# A nanobody against 4-diphosphocytidyl-2-C-methyl-D-erythritol kinase

The starting design is a nanobody that meets this kinase with all three CDR loops and part of its framework.

Target sequence: MKAYAKANIFLKLTGFDSRKYHLLESRFILLKDVFDELELVDKESDSKKEFEIISNFKCENNIIQKAYLLLSRRYNNELKELFSKKSLKLTKNIPVCAGLGGGSSDCASFLLLINETLNLKLNLQELINLSIQLGSDIAFFLSGFHSANVSSCGEIIEEFEDDIPNLKWTFPQISCQTKAVYDEFDRGIFDFQKNNNQAQIYKKLSTKELLQNFKNKELNDLFTPCATLYPKMKSYLQEDFFLSGSGSSVFKVDR

Starting nanobody: DVQLVESGGGVVQPGGSLRLSCVASGYTYSISSMGWYRQAPGKEREKVAHIIYTGNTFYADSAKGRFTISRDESKNTVYLQMNSLRPEDTAAYYCRARAVNTGENYWGQGTLVTVSS

Residues are numbered sequentially along each chain, not by an antibody scheme. All structures and effects on binding are computed estimates that have not been tested experimentally.

CDR1 lies against the target's Lys121, Asn123 and Ser143, while CDR2 covers a largely hydrophobic patch around Leu124, Ile128 and Phe145. CDR3 reaches the target's Leu112 and Leu142 and forms salt bridges with Glu159 and Lys32. The framework touches the target's Glu161. Each candidate makes one or more swaps in the current lead, the best nanobody so far, and is compared with it.

## The tyrosines of CDR2 and CDR1

The first candidate changes Tyr53 to Ile, and predicted binding is much weaker. In the starting design, this CDR2 tyrosine rests on the target's Leu124, Gln125, Ile128, Phe145 and Ile157. The variant has no reliable pose. Isoleucine is hydrophobic too, but its short, branched shape probably cannot cover the same surface.

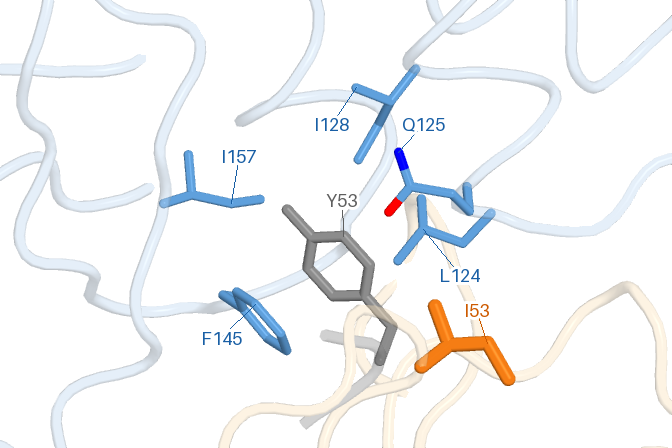
Tyr53 to Ile, with the old side chain in gray, the new one in orange and target residues, including Leu124 and Phe145, in blue. In every panel, a dashed line is a polar contact in that particular model; the description keeps to bonds found in a majority of the models.

Swapping Tyr29 to Asp in CDR1 is strongly disfavored by the calculation. The tyrosine lies against the target's Lys121 and Asn123, whereas the aspartate variant cannot be placed with confidence. A negative charge near a lysine looks attractive, but it seems a poor substitute for the ring's packing.

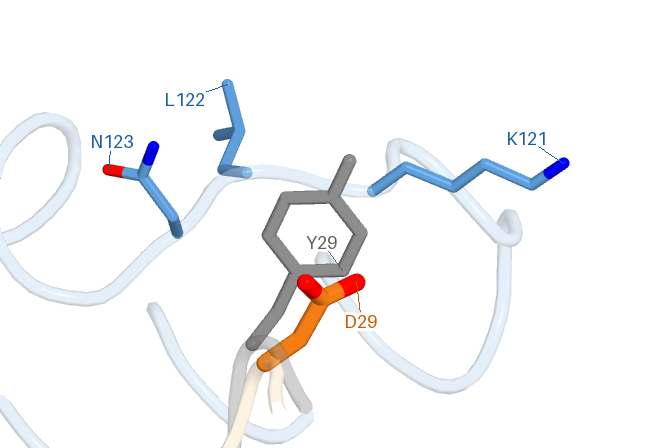
Tyr29 to Asp beside the target's Lys121, Leu122 and Asn123.

## CDR3 and its neighboring loops

With Thr102 to Ser in CDR3, the modelled interface improves. Both residues make the same backbone hydrogen bond to the target's Lys32. The gain appears next door, where the nanobody's Asn101 adds hydrogen bonds to the target's Ser109 and the backbone of Lys2. Removing a methyl group may let the loop settle differently. This candidate becomes the current lead.

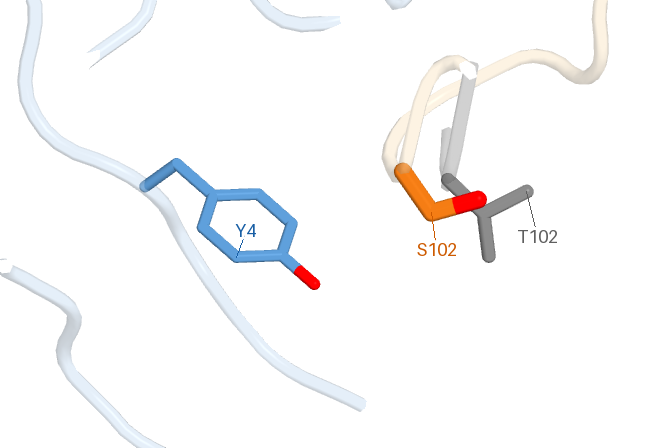
Thr102 to Ser near the target's Tyr4.

Arg96 to Tyr, also in CDR3, scores far below the current lead. The arginine forms a salt bridge with the target's Glu159, while the neutral tyrosine finds no lasting partner. The nanobody's Ile52 and Asn101 also lose packing, suggesting that the disturbance spreads beyond the missing charge.

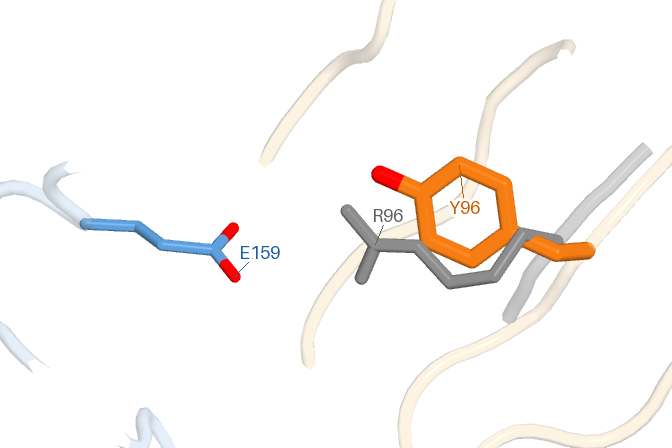
Arg96 to Tyr beside the target's Glu159.

Changing Tyr53 to Asp makes predicted binding far weaker. No dependable pose emerges to replace the ring's contacts around the target's Leu124 and Phe145. Burying a small, charged group on this hydrophobic patch would probably cost its interactions with water and return little.

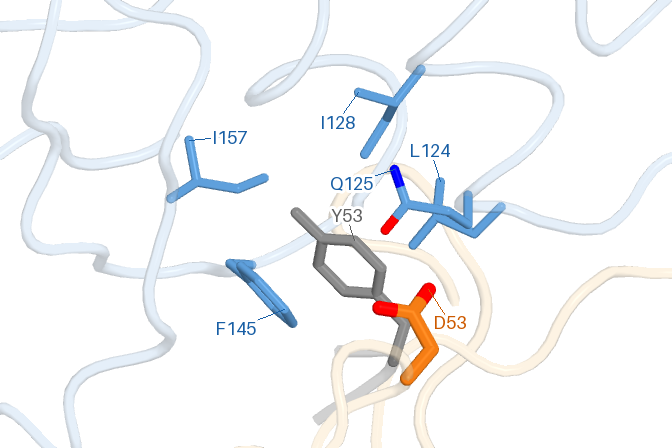
Tyr53 to Asp, laid onto the earlier design's pose, with the target's Leu124, Ile128 and Phe145.

One candidate combines Tyr27 to Asp with Tyr29 to Phe in CDR1, and the modelled interface deteriorates sharply. Beforehand, Tyr27 only grazes the target's Asn115, Glu116 and Asn119, and Tyr29 leans on Lys121 and Asn123. Afterward, the pose is uncertain. The aspartate might repel the target's Glu116, or the hydroxyl of Tyr29 might matter, but the pair cannot separate these explanations.

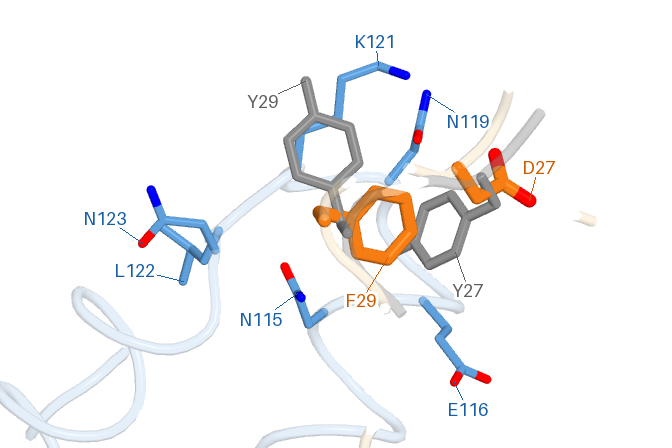
Tyr27 to Asp and Tyr29 to Phe, with the target's Asn115, Glu116, Lys121 and Asn123.

Asn101 to Gly in CDR3 is favored by the calculation and gives the new current lead. The backbone hydrogen bond to the target's Leu142 survives, but contacts with Met1, Lys2, Ser109 and Leu112 disappear. The nanobody's Tyr29, Val100 and Ser102 lose contacts too, so these changes do not explain the gain. Glycine may relieve crowding or allow a more comfortable backbone turn.

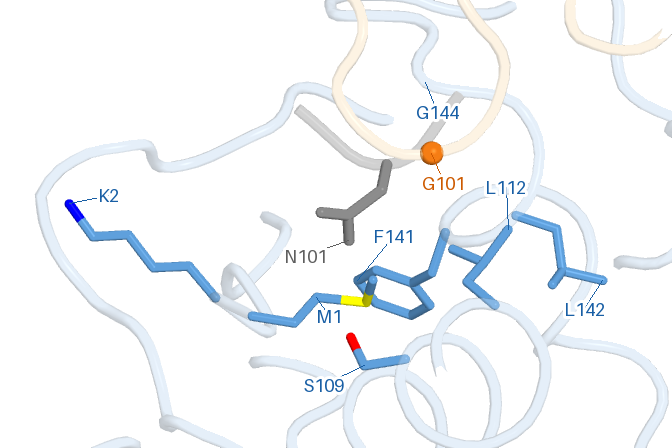
Asn101 to Gly among the target's Met1, Lys2, Ser109, Leu112 and Leu142.

Predicted binding is weaker for Arg98 to Ser. This CDR3 arginine lies on the target's Phe145, hydrogen-bonds to His146 and forms a salt bridge with Glu159. Serine merely brushes Glu159, and probably lacks both the reach and the charge to do those jobs.

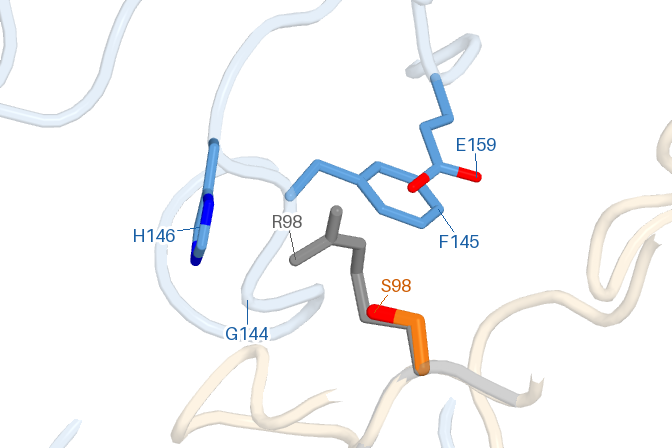
Arg98 to Ser with the target's Phe145, His146 and Glu159.

## The hydrophobic patch and the backbone contacts

Together, Tyr53 to Phe and Gly101 to Glu score far below the current lead. The tyrosine covers the hydrophobic patch and the glycine bonds to the backbone of the target's Leu142, but the variant has no trustworthy pose. Phenylalanine keeps the ring, while glutamate adds bulk and charge where there was no side chain. That makes glutamate the likelier cause, though the pair does not prove it.

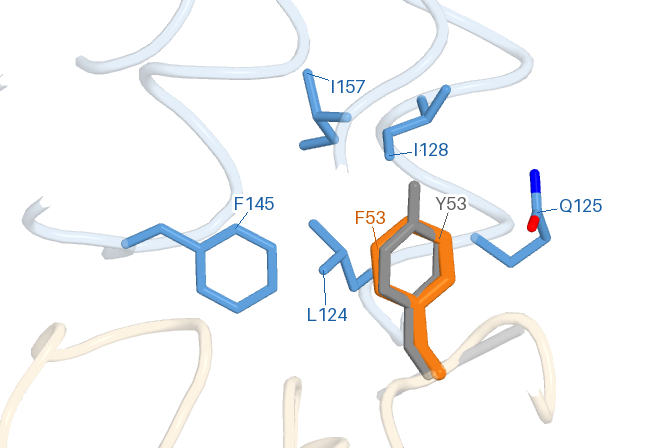
Tyr53 to Phe, laid onto the earlier design's pose, with the target's Leu124, Ile128 and Phe145.

The calculation strongly disfavors Gly101 to Arg. Arginine gains a salt bridge with the target's Glu116, and the nanobody's Val100 regains contact with Leu112, but the backbone bond to Leu142 is gone. Farther away, the nanobody's Tyr37 loses packing on the target's Glu161, and His50 loses a hydrogen bond to the backbone of Glu159. Fitting in the long side chain apparently shifts the binder, at a cost the new salt bridge does not repay.

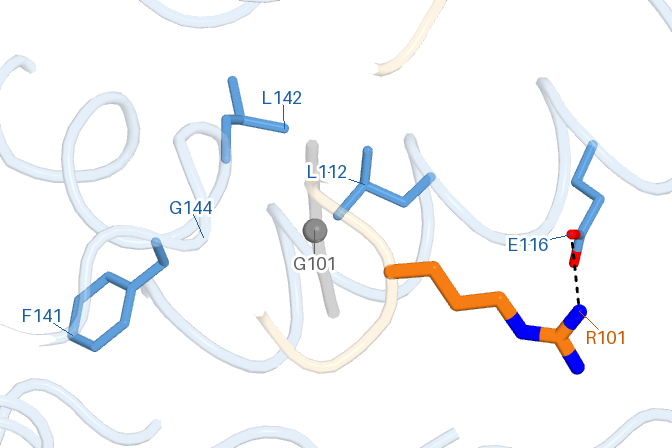
Gly101 to Arg with the target's Leu112, Glu116 and Leu142.

For Tyr53 to Ser, the modelled interface deteriorates greatly. The ring's broad footprint shrinks to a glancing touch on the target's Leu124, and the same Tyr37 and His50 contacts are lost. Taken with isoleucine and aspartate, serine suggests that this position needs a large, flat side chain.

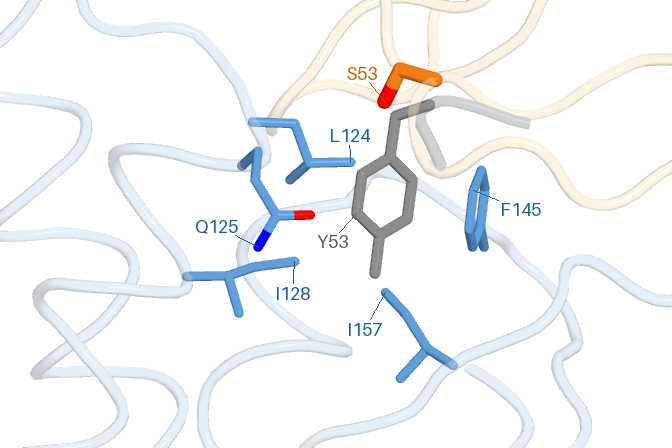
Tyr53 to Ser facing the target's Leu124, Gln125, Ile128, Phe145 and Ile157.

Ser32 to Thr in CDR1 yields much weaker predicted binding. Both residues hydrogen-bond to the backbone of the target's Ser143 and rest against Ser143 and Phe145, so the local contacts offer no explanation. Elsewhere, the nanobody's Tyr29, Val100 and Ser102 regain contacts, while Tyr37, His50 and Tyr53 lose some. The extra methyl group may tilt the nanobody in a tight spot.

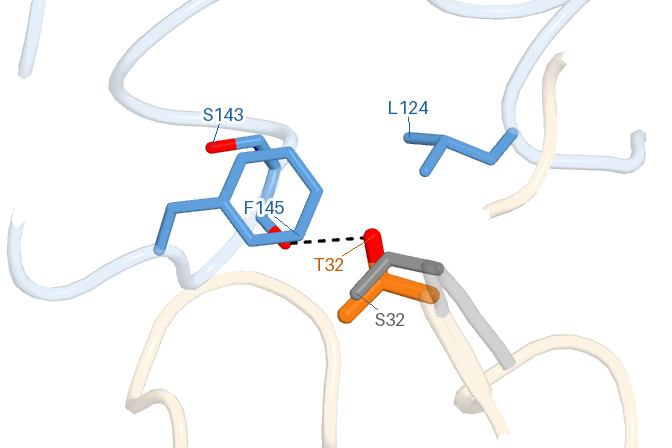
Ser32 to Thr beside the target's Leu124, Ser143 and Phe145.

Pairing Tyr53 to Phe with Val100 to Met in CDR3 makes predicted binding stronger, and both swaps enter the current lead. Phenylalanine keeps all of the tyrosine's packing partners, so the hydroxyl appears dispensable. Valine touches only the target's Leu124, whereas the longer, flexible methionine also reaches Leu112, Asn123, Leu127 and Ser143. Fuller packing among these leucines is a plausible reason, although neither swap is tested alone.

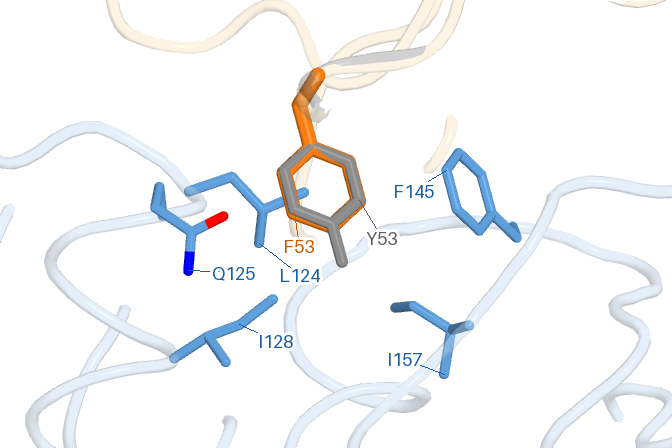
Tyr53 to Phe against the target's Leu124, Gln125, Ile128, Phe145 and Ile157.

## The rim and the acidic strand

A candidate carrying Tyr29 to Lys in CDR1 and Thr54 to Val in CDR2 scores far below the current lead. Lysine still lies against the target's Lys121, now bringing like charges together. Valine packs against the target's Leu124 and Gln125, where threonine only skims Gln125, but the nanobody's Phe53 loses both those partners. Despite some new contacts elsewhere, charge repulsion or displacement of the ring could be responsible.

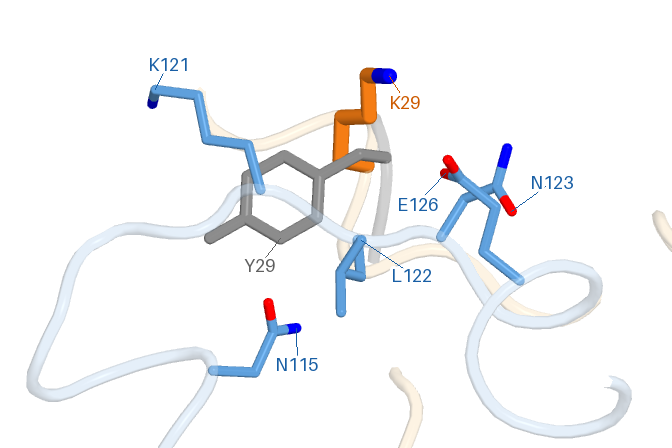
Tyr29 to Lys near the target's Lys121, Asn123 and Glu126.

Arg96 to Ser is disfavored by the calculation. The salt bridge to the target's Glu159 vanishes, and serine makes no persistent contact. The nanobody's Tyr27 gains contacts with the target's Asn115 and Glu116, but Ser33 and Tyr37 lose hydrogen bonds to Glu159 and Glu161, and Ser32 leaves Phe145. As with tyrosine here, the result suggests that the positive charge helps anchor this side of the interface.

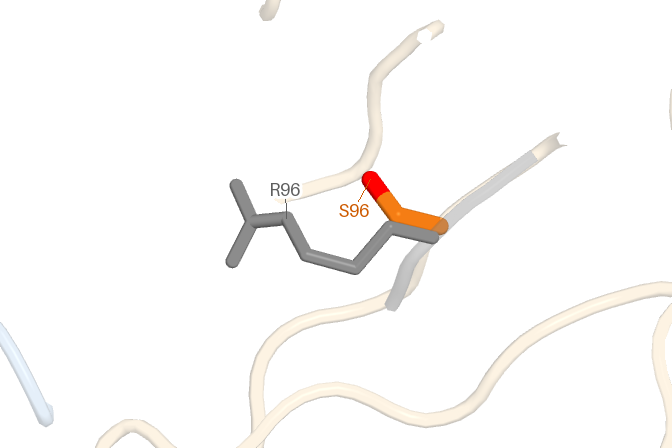
Arg96 to Ser, with the old binder laid onto the new pose and no target residue close enough to draw.

When Gly101 changes to Gln, predicted binding is far weaker. Glycine bonds to the backbone of the target's Leu142, while the glutamine variant has no convincing pose. Since glutamine is neutral, and the shorter asparagine is accommodated in earlier leads, length seems a likelier problem than charge.

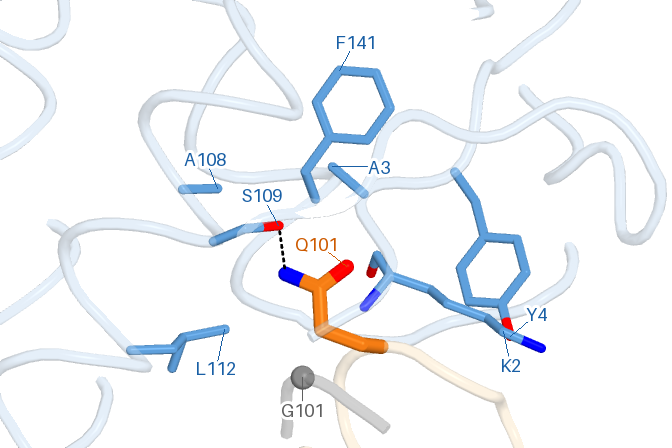
Gly101 to Gln near the target's Lys2, Tyr4, Ser109, Leu112 and Phe141.

## What this target wants from a binder

The best design carries Tyr53 to Phe, Val100 to Met, Asn101 to Gly and Thr102 to Ser. It scores far above the starting design, and its interface is predicted with confidence.

Final nanobody: DVQLVESGGGVVQPGGSLRLSCVASGYTYSISSMGWYRQAPGKEREKVAHIIFTGNTFYADSAKGRFTISRDESKNTVYLQMNSLRPEDTAAYYCRARAMGSGENYWGQGTLVTVSS

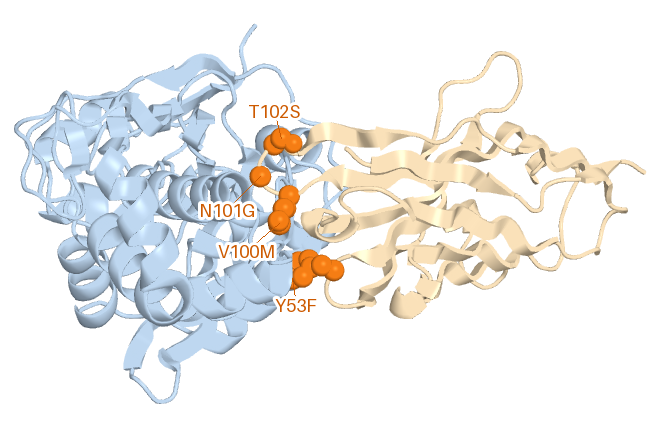
The final complex, with the target in pale blue, the nanobody in pale orange and the side chains that differ from the start as orange spheres.

The predictions favor an aromatic ring at nanobody position 53, covering the target's Leu124, Ile128 and Phe145. Alongside Phe53, they support a long hydrophobic side chain at position 100, reaching toward the target's Leu112 and Leu127. They also favor keeping Arg96 and Arg98 paired with the target's Glu159, on an acidic stretch that the nanobody's Ser33, Tyr37, His50 and Asn56 hold through hydrogen bonds.

Elsewhere, small residues fare best in the calculation: serine at nanobody positions 32 and 102, and glycine at 101, whose backbone bonds to the target's Leu142. Tyr29 is best left against the target's Lys121, as every candidate replacing it scores lower, though only aspartate is tried alone.

The predictions argue against removing the ring at 53, neutralizing either arginine, branching the side chain at 32 or placing a long one at 101. A new contact counts for little in these models if it unseats those that already hold the nanobody in place.